The target is a helix-turn-helix DNA binding domain protein. The starting binder, a 69-residue minibinder with two helices, lies across a mostly helical site that combines nonpolar patches with charged edges.

Target sequence: MTPTEELFMEALSARARLGEPWWTYEANATNTRVAKSLESQGLITMLSAQVERTFRAALTPRGKAEWLTEGYTPPILNEARALLMVAADSLHDTAEGLGQWDDATEYVEYANDMVRHSLHAVLGRPDLIPGRYRDKAARVLERERMEGRI

Starting binder sequence: SIERLKAAKDYVQESKKAVDKIIKKLKKRGGNPKYVEKLENLKDYLDAFEEIIDEEIEEEEEEEEEEEQ

Here is the predicted structure of the unmutated complex.
């Protein structure tokens, strides 16, 4: 089983644990290839699209037996994202507490901007990074679309 | 994806530099011990983030090598 197939199964398993019997996927080449491979392995069933350019998938009884017998651990990047959100909230609160006219506040705001840029990088949203920072660090981020989002 | 994770780490490192400057500034003038403690705790969160990202980068590098073989 490939890493991409494992991620697909992890997402379906997580939804199944929440009581959702299926998940809707964009019918791009990657999702379709992976879903068909997992269906041929007897782990999922592909369902008819209800919305154009989508399909649905659900775990088979075998898929449930193999993937729901033990707890599913969230991807490690969800924990990383949560740490950044806590950091951003803390910096925002510190800036609010210091006030607009404190000369330390601009440094707090800069630190918060950098946390927010890191969050956008983790989420694959380089378009949310201000233009004054894009050229140095963001060229690499622009390539993420090829591998992770479309 | 590795490039995205490396960029995220770079941004956090810039944030840590700024936080260090803030802590130094607040300690020098006095009167802000609560914010100094809050910012020092924040640095621990950013360190934990970097550890997680480093592990994920290593994992993705191993996956790329396996796919090439």
């Amino acid at each position: 089983m490939t890493p991409t197939e494992e991620l697909f199964m992890e997402a379906l398993s997580a939804r199944a644990r929440l009581g959702e019997p299926w998940w809707t996927y964009e019918a791009n080449a990657t999702n379709t290839r992976v879903a068909k491979s997992l269906e041929s392995q007897g782990l999922i069933t592909m369902l008819s699209a209800q919305v154009e350019r989508t399909f649905r998938a659900a775990l088979t009884p075998r898929g449930k037996a193999e993937w729901l017998t033990e707890g599913y651990t969230p991807p490690i990047l969800n924990e990383a994202r949560a740490l950044l959100m806590v950091a951003a909230d803390s910096l925002h609160d510190t800036a609010e507490g210091l006030g607009q006219w404190d000369d330390a506040t601009e440094y707090v705001e800069y630190a918060n901007d950098m946390v927010r840029h890191s969050l956008h990088a983790v989420l694959g949203r380089p378009d949310l990074i201000p233009g004054r920072y894009r050229d140095k660090a963001a060229r690499v981020l622009e390539r993420e679309r090829m591998e992770g989002r479309i | 994806s590795i490039e995205r994770l490396k960029a995220a780490k770079d941004y956090v490192q810039e944030s840590k530099k700024a936080v260090d400057k803030i802590i130094k500034k607040l300690k020098k003038r006095g009167g802000n011990p609560k914010y100094v403690e809050k910012l020092e705790n924040l640095k621990d969160y950013l360190d934990a983030f970097e550890e997680i990202i480093d592990e994920e980068i290593e994992e993705e590098e191993e996956e790329e090598e396996e796919e090439e073989q």

The binder's first helix runs along target residues including Tyr107, Ala111, Met114 and Ser118, while its second covers a surface from Ile76 to Leu98. All structures and binding effects are computed estimates that have not been tested experimentally. Each round edits the template, meaning the best design so far, and is compared with it.

In round 1, the predicted binding call for Val12→Ser + Ile22→Trp + Lys25→Leu is a loss. In the template's first helix, Val12 grazes target Leu84 and Ser118, Ile22 rests on target Tyr107 and Val108, and Lys25 forms a salt bridge with target Asp103. The variant cannot be placed reliably. Added bulk at 22 and lost charge at 25 are both plausible causes, and the edits are dropped.

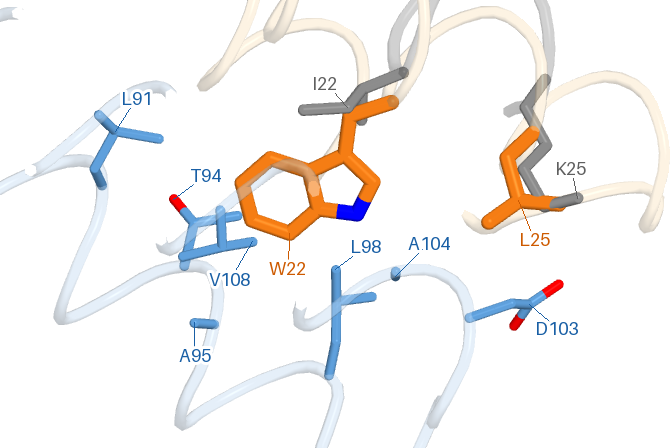
Ile22→Trp and Lys25→Leu near target Leu98, Asp103 and Val108, with old side chains gray, new ones orange and target residues blue. Throughout, dashed lines are the polar contacts of just the one model drawn; the text counts only contacts that most of the models share.

In round 2, Glu55→Leu appears detrimental to predicted binding. Glu55, on the second helix, has no persistent contact with the target, yet the leucine variant has no dependable binding position. The contacts do not explain the result, and glutamate stays.

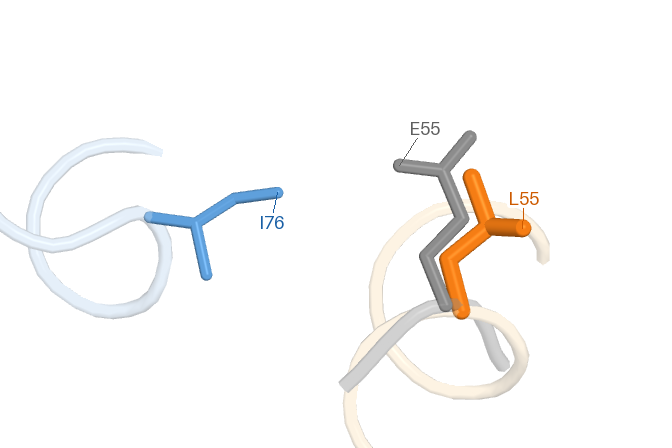
Glu55→Leu near target Ile76, with the variant laid onto the earlier pose.

In round 3, computed scoring places Arg29→Lys below the template. Arg29 forms salt bridges with target Asp102 and Asp103, whereas the variant's placement is uncertain. Lysine keeps the charge, so arginine's longer reach and broader hydrogen-bonding group may matter at this acidic patch. Arginine is retained.

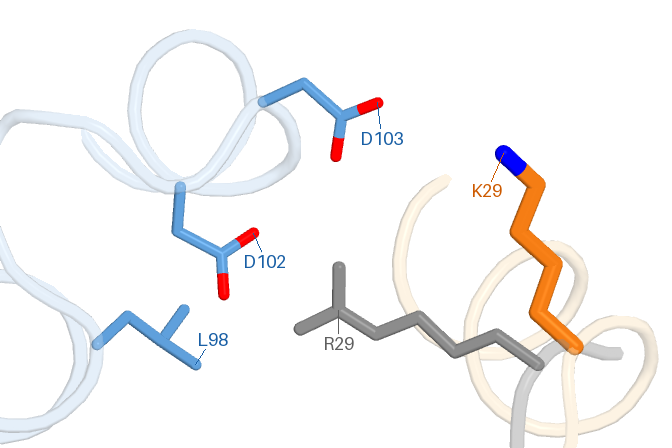
Arg29→Lys beside target Leu98, Asp102 and Asp103, with the variant laid onto the earlier pose.

In round 4, the predicted call for Leu42→Val is a large gain. Both side chains meet target Ala87 and Leu91 from the second helix. With valine, binder Tyr45 and Leu46 also reach target Ala87, and binder Tyr35 hydrogen-bonds to the backbone of target Gly97. The shorter side chain probably lets the helix sit more snugly. This variant becomes the template.

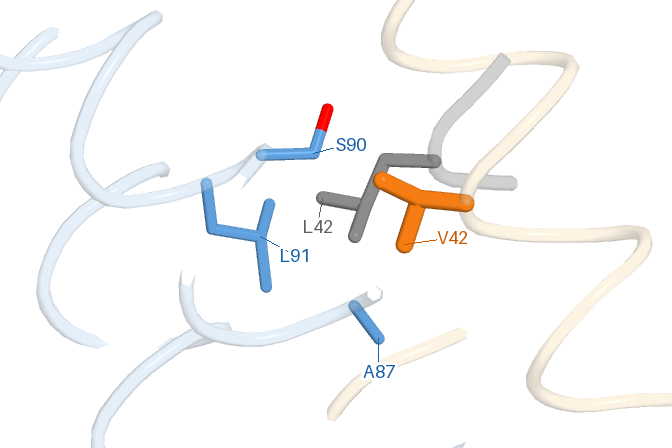
Leu42→Val against target Ala87, Ser90 and Leu91.

In round 5, Ile22→Tyr + Leu46→Phe appears strongly detrimental to modeled binding. Tyr22 keeps isoleucine's contacts with target Tyr107 and Val108 and adds Leu98 and Ala104. Phe46, like leucine, touches target Ala87 and Val115. The wider contact does not account for the loss, although either ring might crowd the interface. Neither edit is kept.

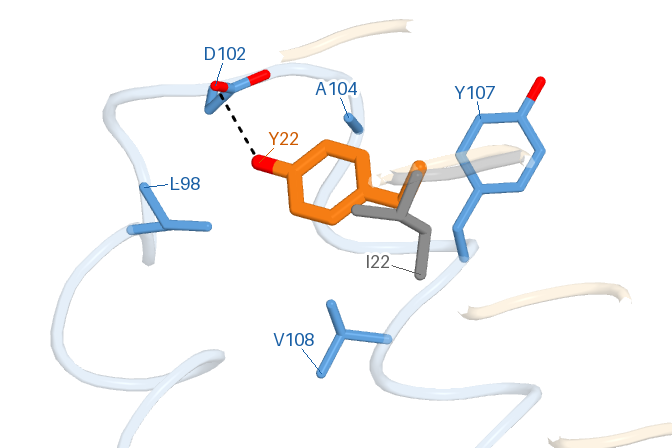
Ile22→Tyr among target Leu98, Ala104, Tyr107 and Val108, with the old binder laid onto the new pose.

In round 6, computed scoring puts Tyr35→Trp + Glu64→Gln about level with the template. Tryptophan covers the same target residues as tyrosine, Thr94, Gly97 and Leu98, but lacks the hydrogen bond to the Gly97 backbone. Glutamine gives up only a marginal contact with target Arg149. The patch under position 35 seems to accept either ring, and the template is unchanged.

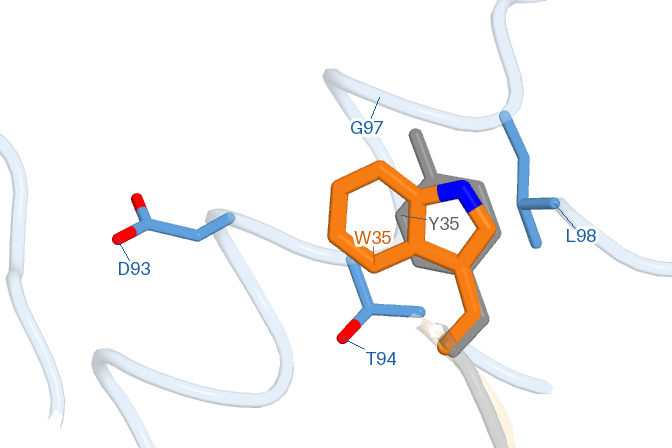
Tyr35→Trp over target Thr94, Gly97 and Leu98, with the old binder laid onto the new pose.

In round 7, the predicted call for Ile22→Thr + Phe49→Leu is a loss. Threonine keeps target Val108 but loses Tyr107. Phe49 spans target Ala80, Leu83, Leu84 and Val122, of which leucine reaches only Ala80 and Leu84. Binder Leu46 also loses its contacts. Both smaller side chains may leave nonpolar surface underfilled, but their effects cannot be separated, and both are discarded.

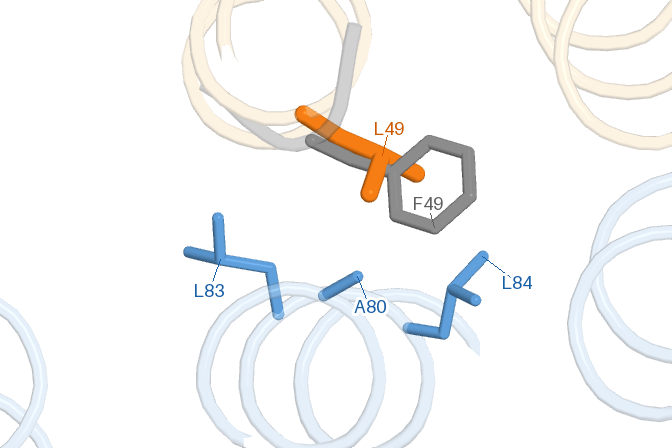
Phe49→Leu beside target Ala80, Leu83 and Leu84, with the old binder laid onto the new pose.

In round 8, Ser1→Phe + Glu59→Asn appears highly unfavorable for predicted binding. The binder's N-terminal serine hydrogen-bonds to target Glu144, whereas phenylalanine lies against target Pro74 and Leu77. Position 59 has no lasting contact in either form, and binder Leu46 loses target Ala87. Trading a polar contact for a nonpolar one may contribute, though the size of the loss is unexplained. The template stands.

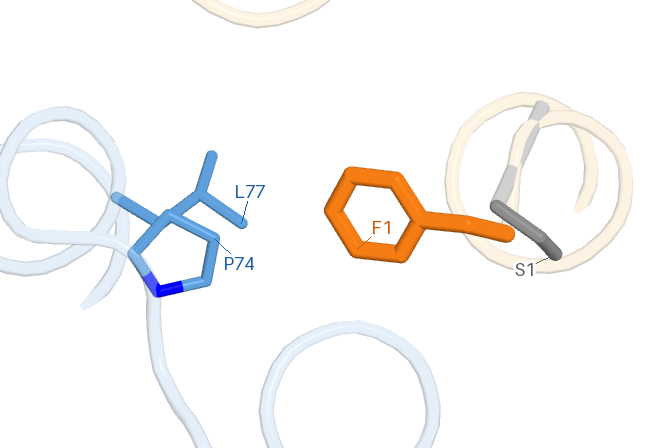
Ser1→Phe near target Pro74 and Leu77, with the old binder laid onto the new pose.

In round 9, computed scoring places Tyr11→Thr far below the template. Tyr11 extends from the first helix onto target Met114, His117, Ser118 and Tyr133, and hydrogen-bonds to the Tyr133 backbone. With threonine, no reliable complex emerges. A short polar side chain presumably cannot cover the surface that the ring occupies, and the edit is rejected.

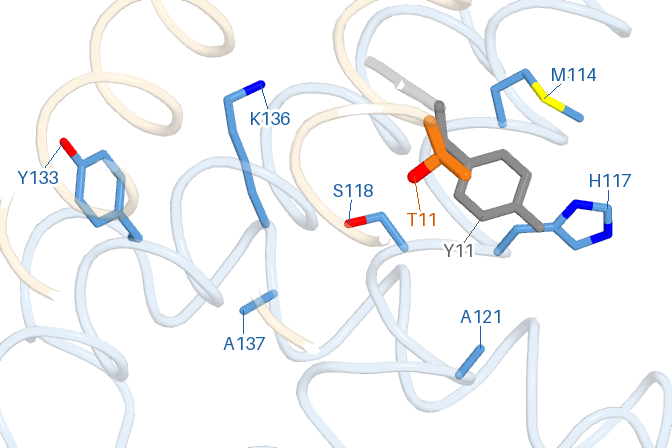
Tyr11→Thr near target Met114, His117, Ser118 and Tyr133.

In round 10, the predicted call for Lys25→Asp + Leu39→Phe + Glu66→Asp is a large loss. Aspartate gives up lysine's salt bridge with target Asp103 and touches target Trp101 instead. Leu39 only brushes target Leu91 and Thr94, while phenylalanine presses on both and on Leu98 and Val108. Position 66 stays off the interface. The binder shifts, and its Arg29 loses the salt bridge with target Asp102. Charge reversal beside an acidic patch or the bulk at 39 could be responsible, and none of the edits is kept.

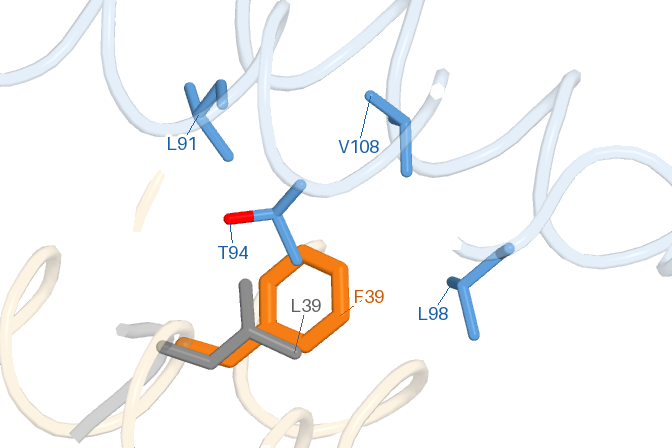
Leu39→Phe among target Leu91, Thr94, Leu98 and Val108.

In round 11, Ala7→Met + Tyr11→Phe appears beneficial to predicted binding. Alanine scarcely reaches target Val140, whereas methionine rests on target Ala121. Phenylalanine loses the backbone hydrogen bond but keeps tyrosine's packing partners and adds target Ile129 and Arg139. Binder Glu14 gains a salt bridge with target Arg143, although binder Lys17 brings a like charge near it. The result suggests that the ring at 11 matters more than its hydroxyl, though neither edit can be credited alone. Both enter the template.

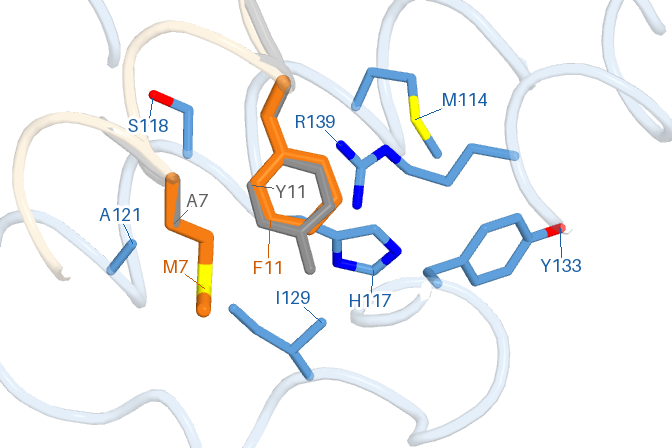
Ala7→Met and Tyr11→Phe near target Met114, His117, Ala121, Ile129 and Arg139, with the old binder laid onto the new pose.

In round 12, computed scoring leaves Ala8→Gly roughly level with the template. Position 8 hydrogen-bonds to target Ser118 through its backbone, which glycine does equally well. Binder Arg4 loses its hydrogen bonds to the backbone of target Ala121 and Val122, with no clear net cost. Alanine remains.

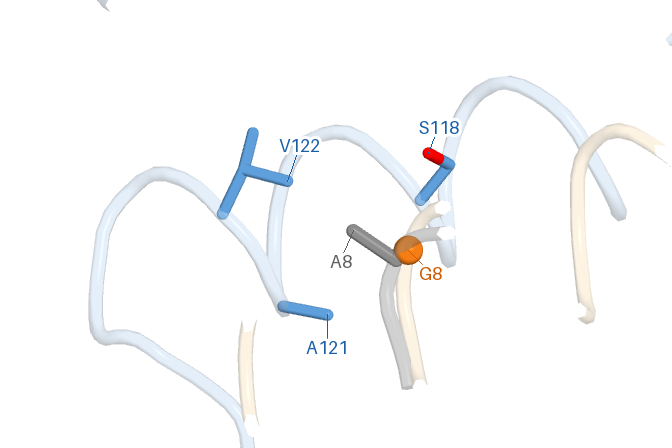
Ala8→Gly beside target Ser118, Ala121 and Val122.

In round 13, the predicted call for Phe49→Trp is a large loss. Tryptophan keeps all of phenylalanine's partners, adds target Ile76 and hydrogen-bonds to target Ser118. Binder Arg4, however, loses its hold on target Ala121 and Val122. The same Arg4 contacts vanish without penalty in round 12, so they are unlikely to be the whole explanation. The larger ring may simply fit this pocket poorly, and phenylalanine stays.

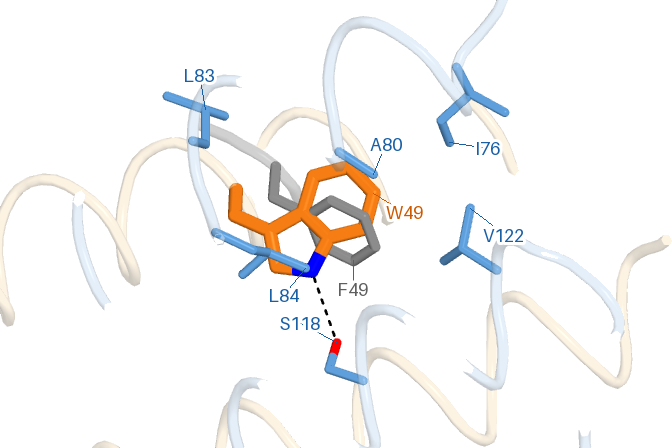
Phe49→Trp among target Ile76, Ala80, Leu83, Leu84, Ser118 and Val122.

In round 14, Leu5→Ile + Met7→Leu + Phe11→Tyr appears detrimental to modeled binding. Isoleucine loses a faint contact with target Leu77, while Leu7 still meets target Ala121. Tyrosine no longer touches target Tyr133 or Arg139, and the salt bridge from binder Glu14 to target Arg143 disappears. This is consistent with a preference for phenylalanine at 11, without isolating it. The edits are set aside.

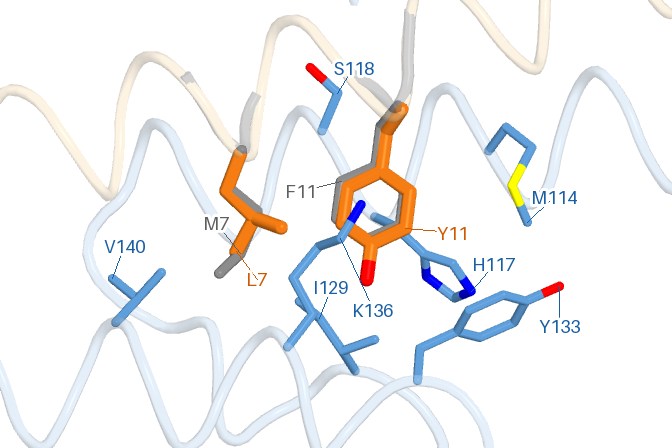
Phe11→Tyr and Met7→Leu near target Met114, His117, Ile129 and Tyr133, with the old binder laid onto the new pose.

In round 15, computed scoring places Val12→Gly + Ser15→Ala + Ile52→Leu above the template. Glycine keeps only a light touch on target Ser118. Alanine exchanges serine's hydrogen bond to the backbone of target Ala111 for contact with target Met114. Leu52 retains target Ile76 and Glu79 but not Ala80. Binder Leu5 and Glu56 now rest on target Leu77, and binder Glu14 on target Tyr110. Smaller side chains at 12 and 15 may let the first helix settle, but the gain belongs to the set, which is carried forward.

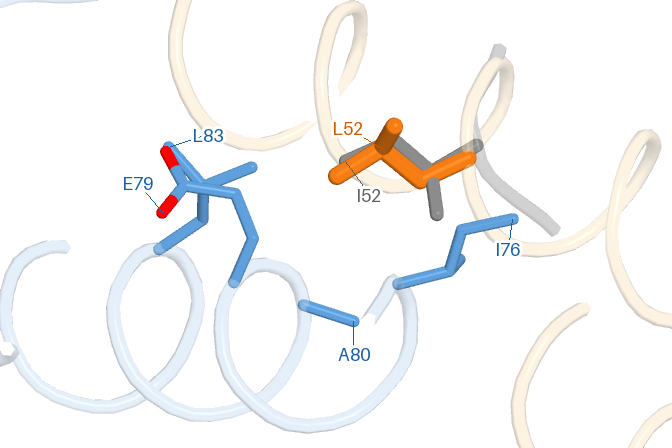
Ile52→Leu beside target Ile76, Glu79, Ala80 and Leu83.

In round 16, the predicted call for Ala18→Leu is essentially no change. Alanine contacts target Tyr107, Tyr110 and Ala111, and leucine keeps Tyr110 and Ala111. Binder Lys25 gains a salt bridge with target Asp103, while binder Glu14 loses target Tyr110 and binder Ala15 loses target Met114. These changes may offset one another, and alanine is retained.

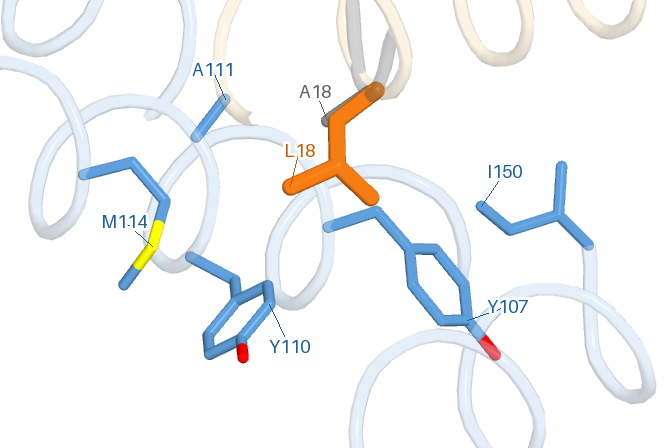
Ala18→Leu near target Tyr107, Tyr110, Ala111 and Met114.

The best design is the round 15 template, which carries Ala7→Met + Tyr11→Phe + Val12→Gly + Ser15→Ala + Leu42→Val + Ile52→Leu. It is predicted to bind far better than the starting design, with a confidently modeled interface.

Final binder sequence: SIERLKMAKDFGQEAKKAVDKIIKKLKKRGGNPKYVEKLENVKDYLDAFEELIDEEIEEEEEEEEEEEQ

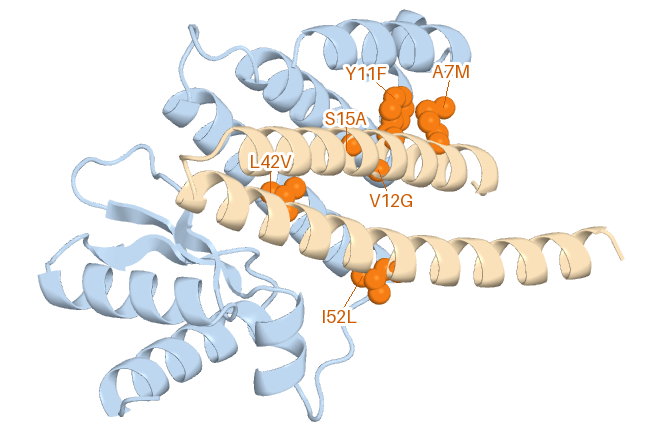
The final complex, with the target pale blue, the binder pale orange and the side chains that differ from the start shown as orange spheres.

The predictions favor side chains sized to fit this target over those that simply touch more of it. The clearest preferences, each from a single edit, are valine over leucine at binder position 42 against target Leu91, phenylalanine over tryptophan at 49 against target Ala80, Leu83, Leu84 and Val122, and an aromatic ring at 11 over target Met114 and His117. Combined edits point to phenylalanine at 11, methionine at 7, small residues at 12 and 15, isoleucine at 22 and leucine at 52. At the edges, the models favor arginine at 29 facing target Asp102, and the best design pairs its Asp10 and Glu14 with target Arg139 and Arg143. Positions 8, 18 and 35 tolerate the substitutions tried. The predictions argue against a short polar residue at 11, tryptophan at 49, lysine at 29 and leucine at 55, and, less certainly, against aromatic bulk at 22, 39 or 46 and removing the positive charge at 25.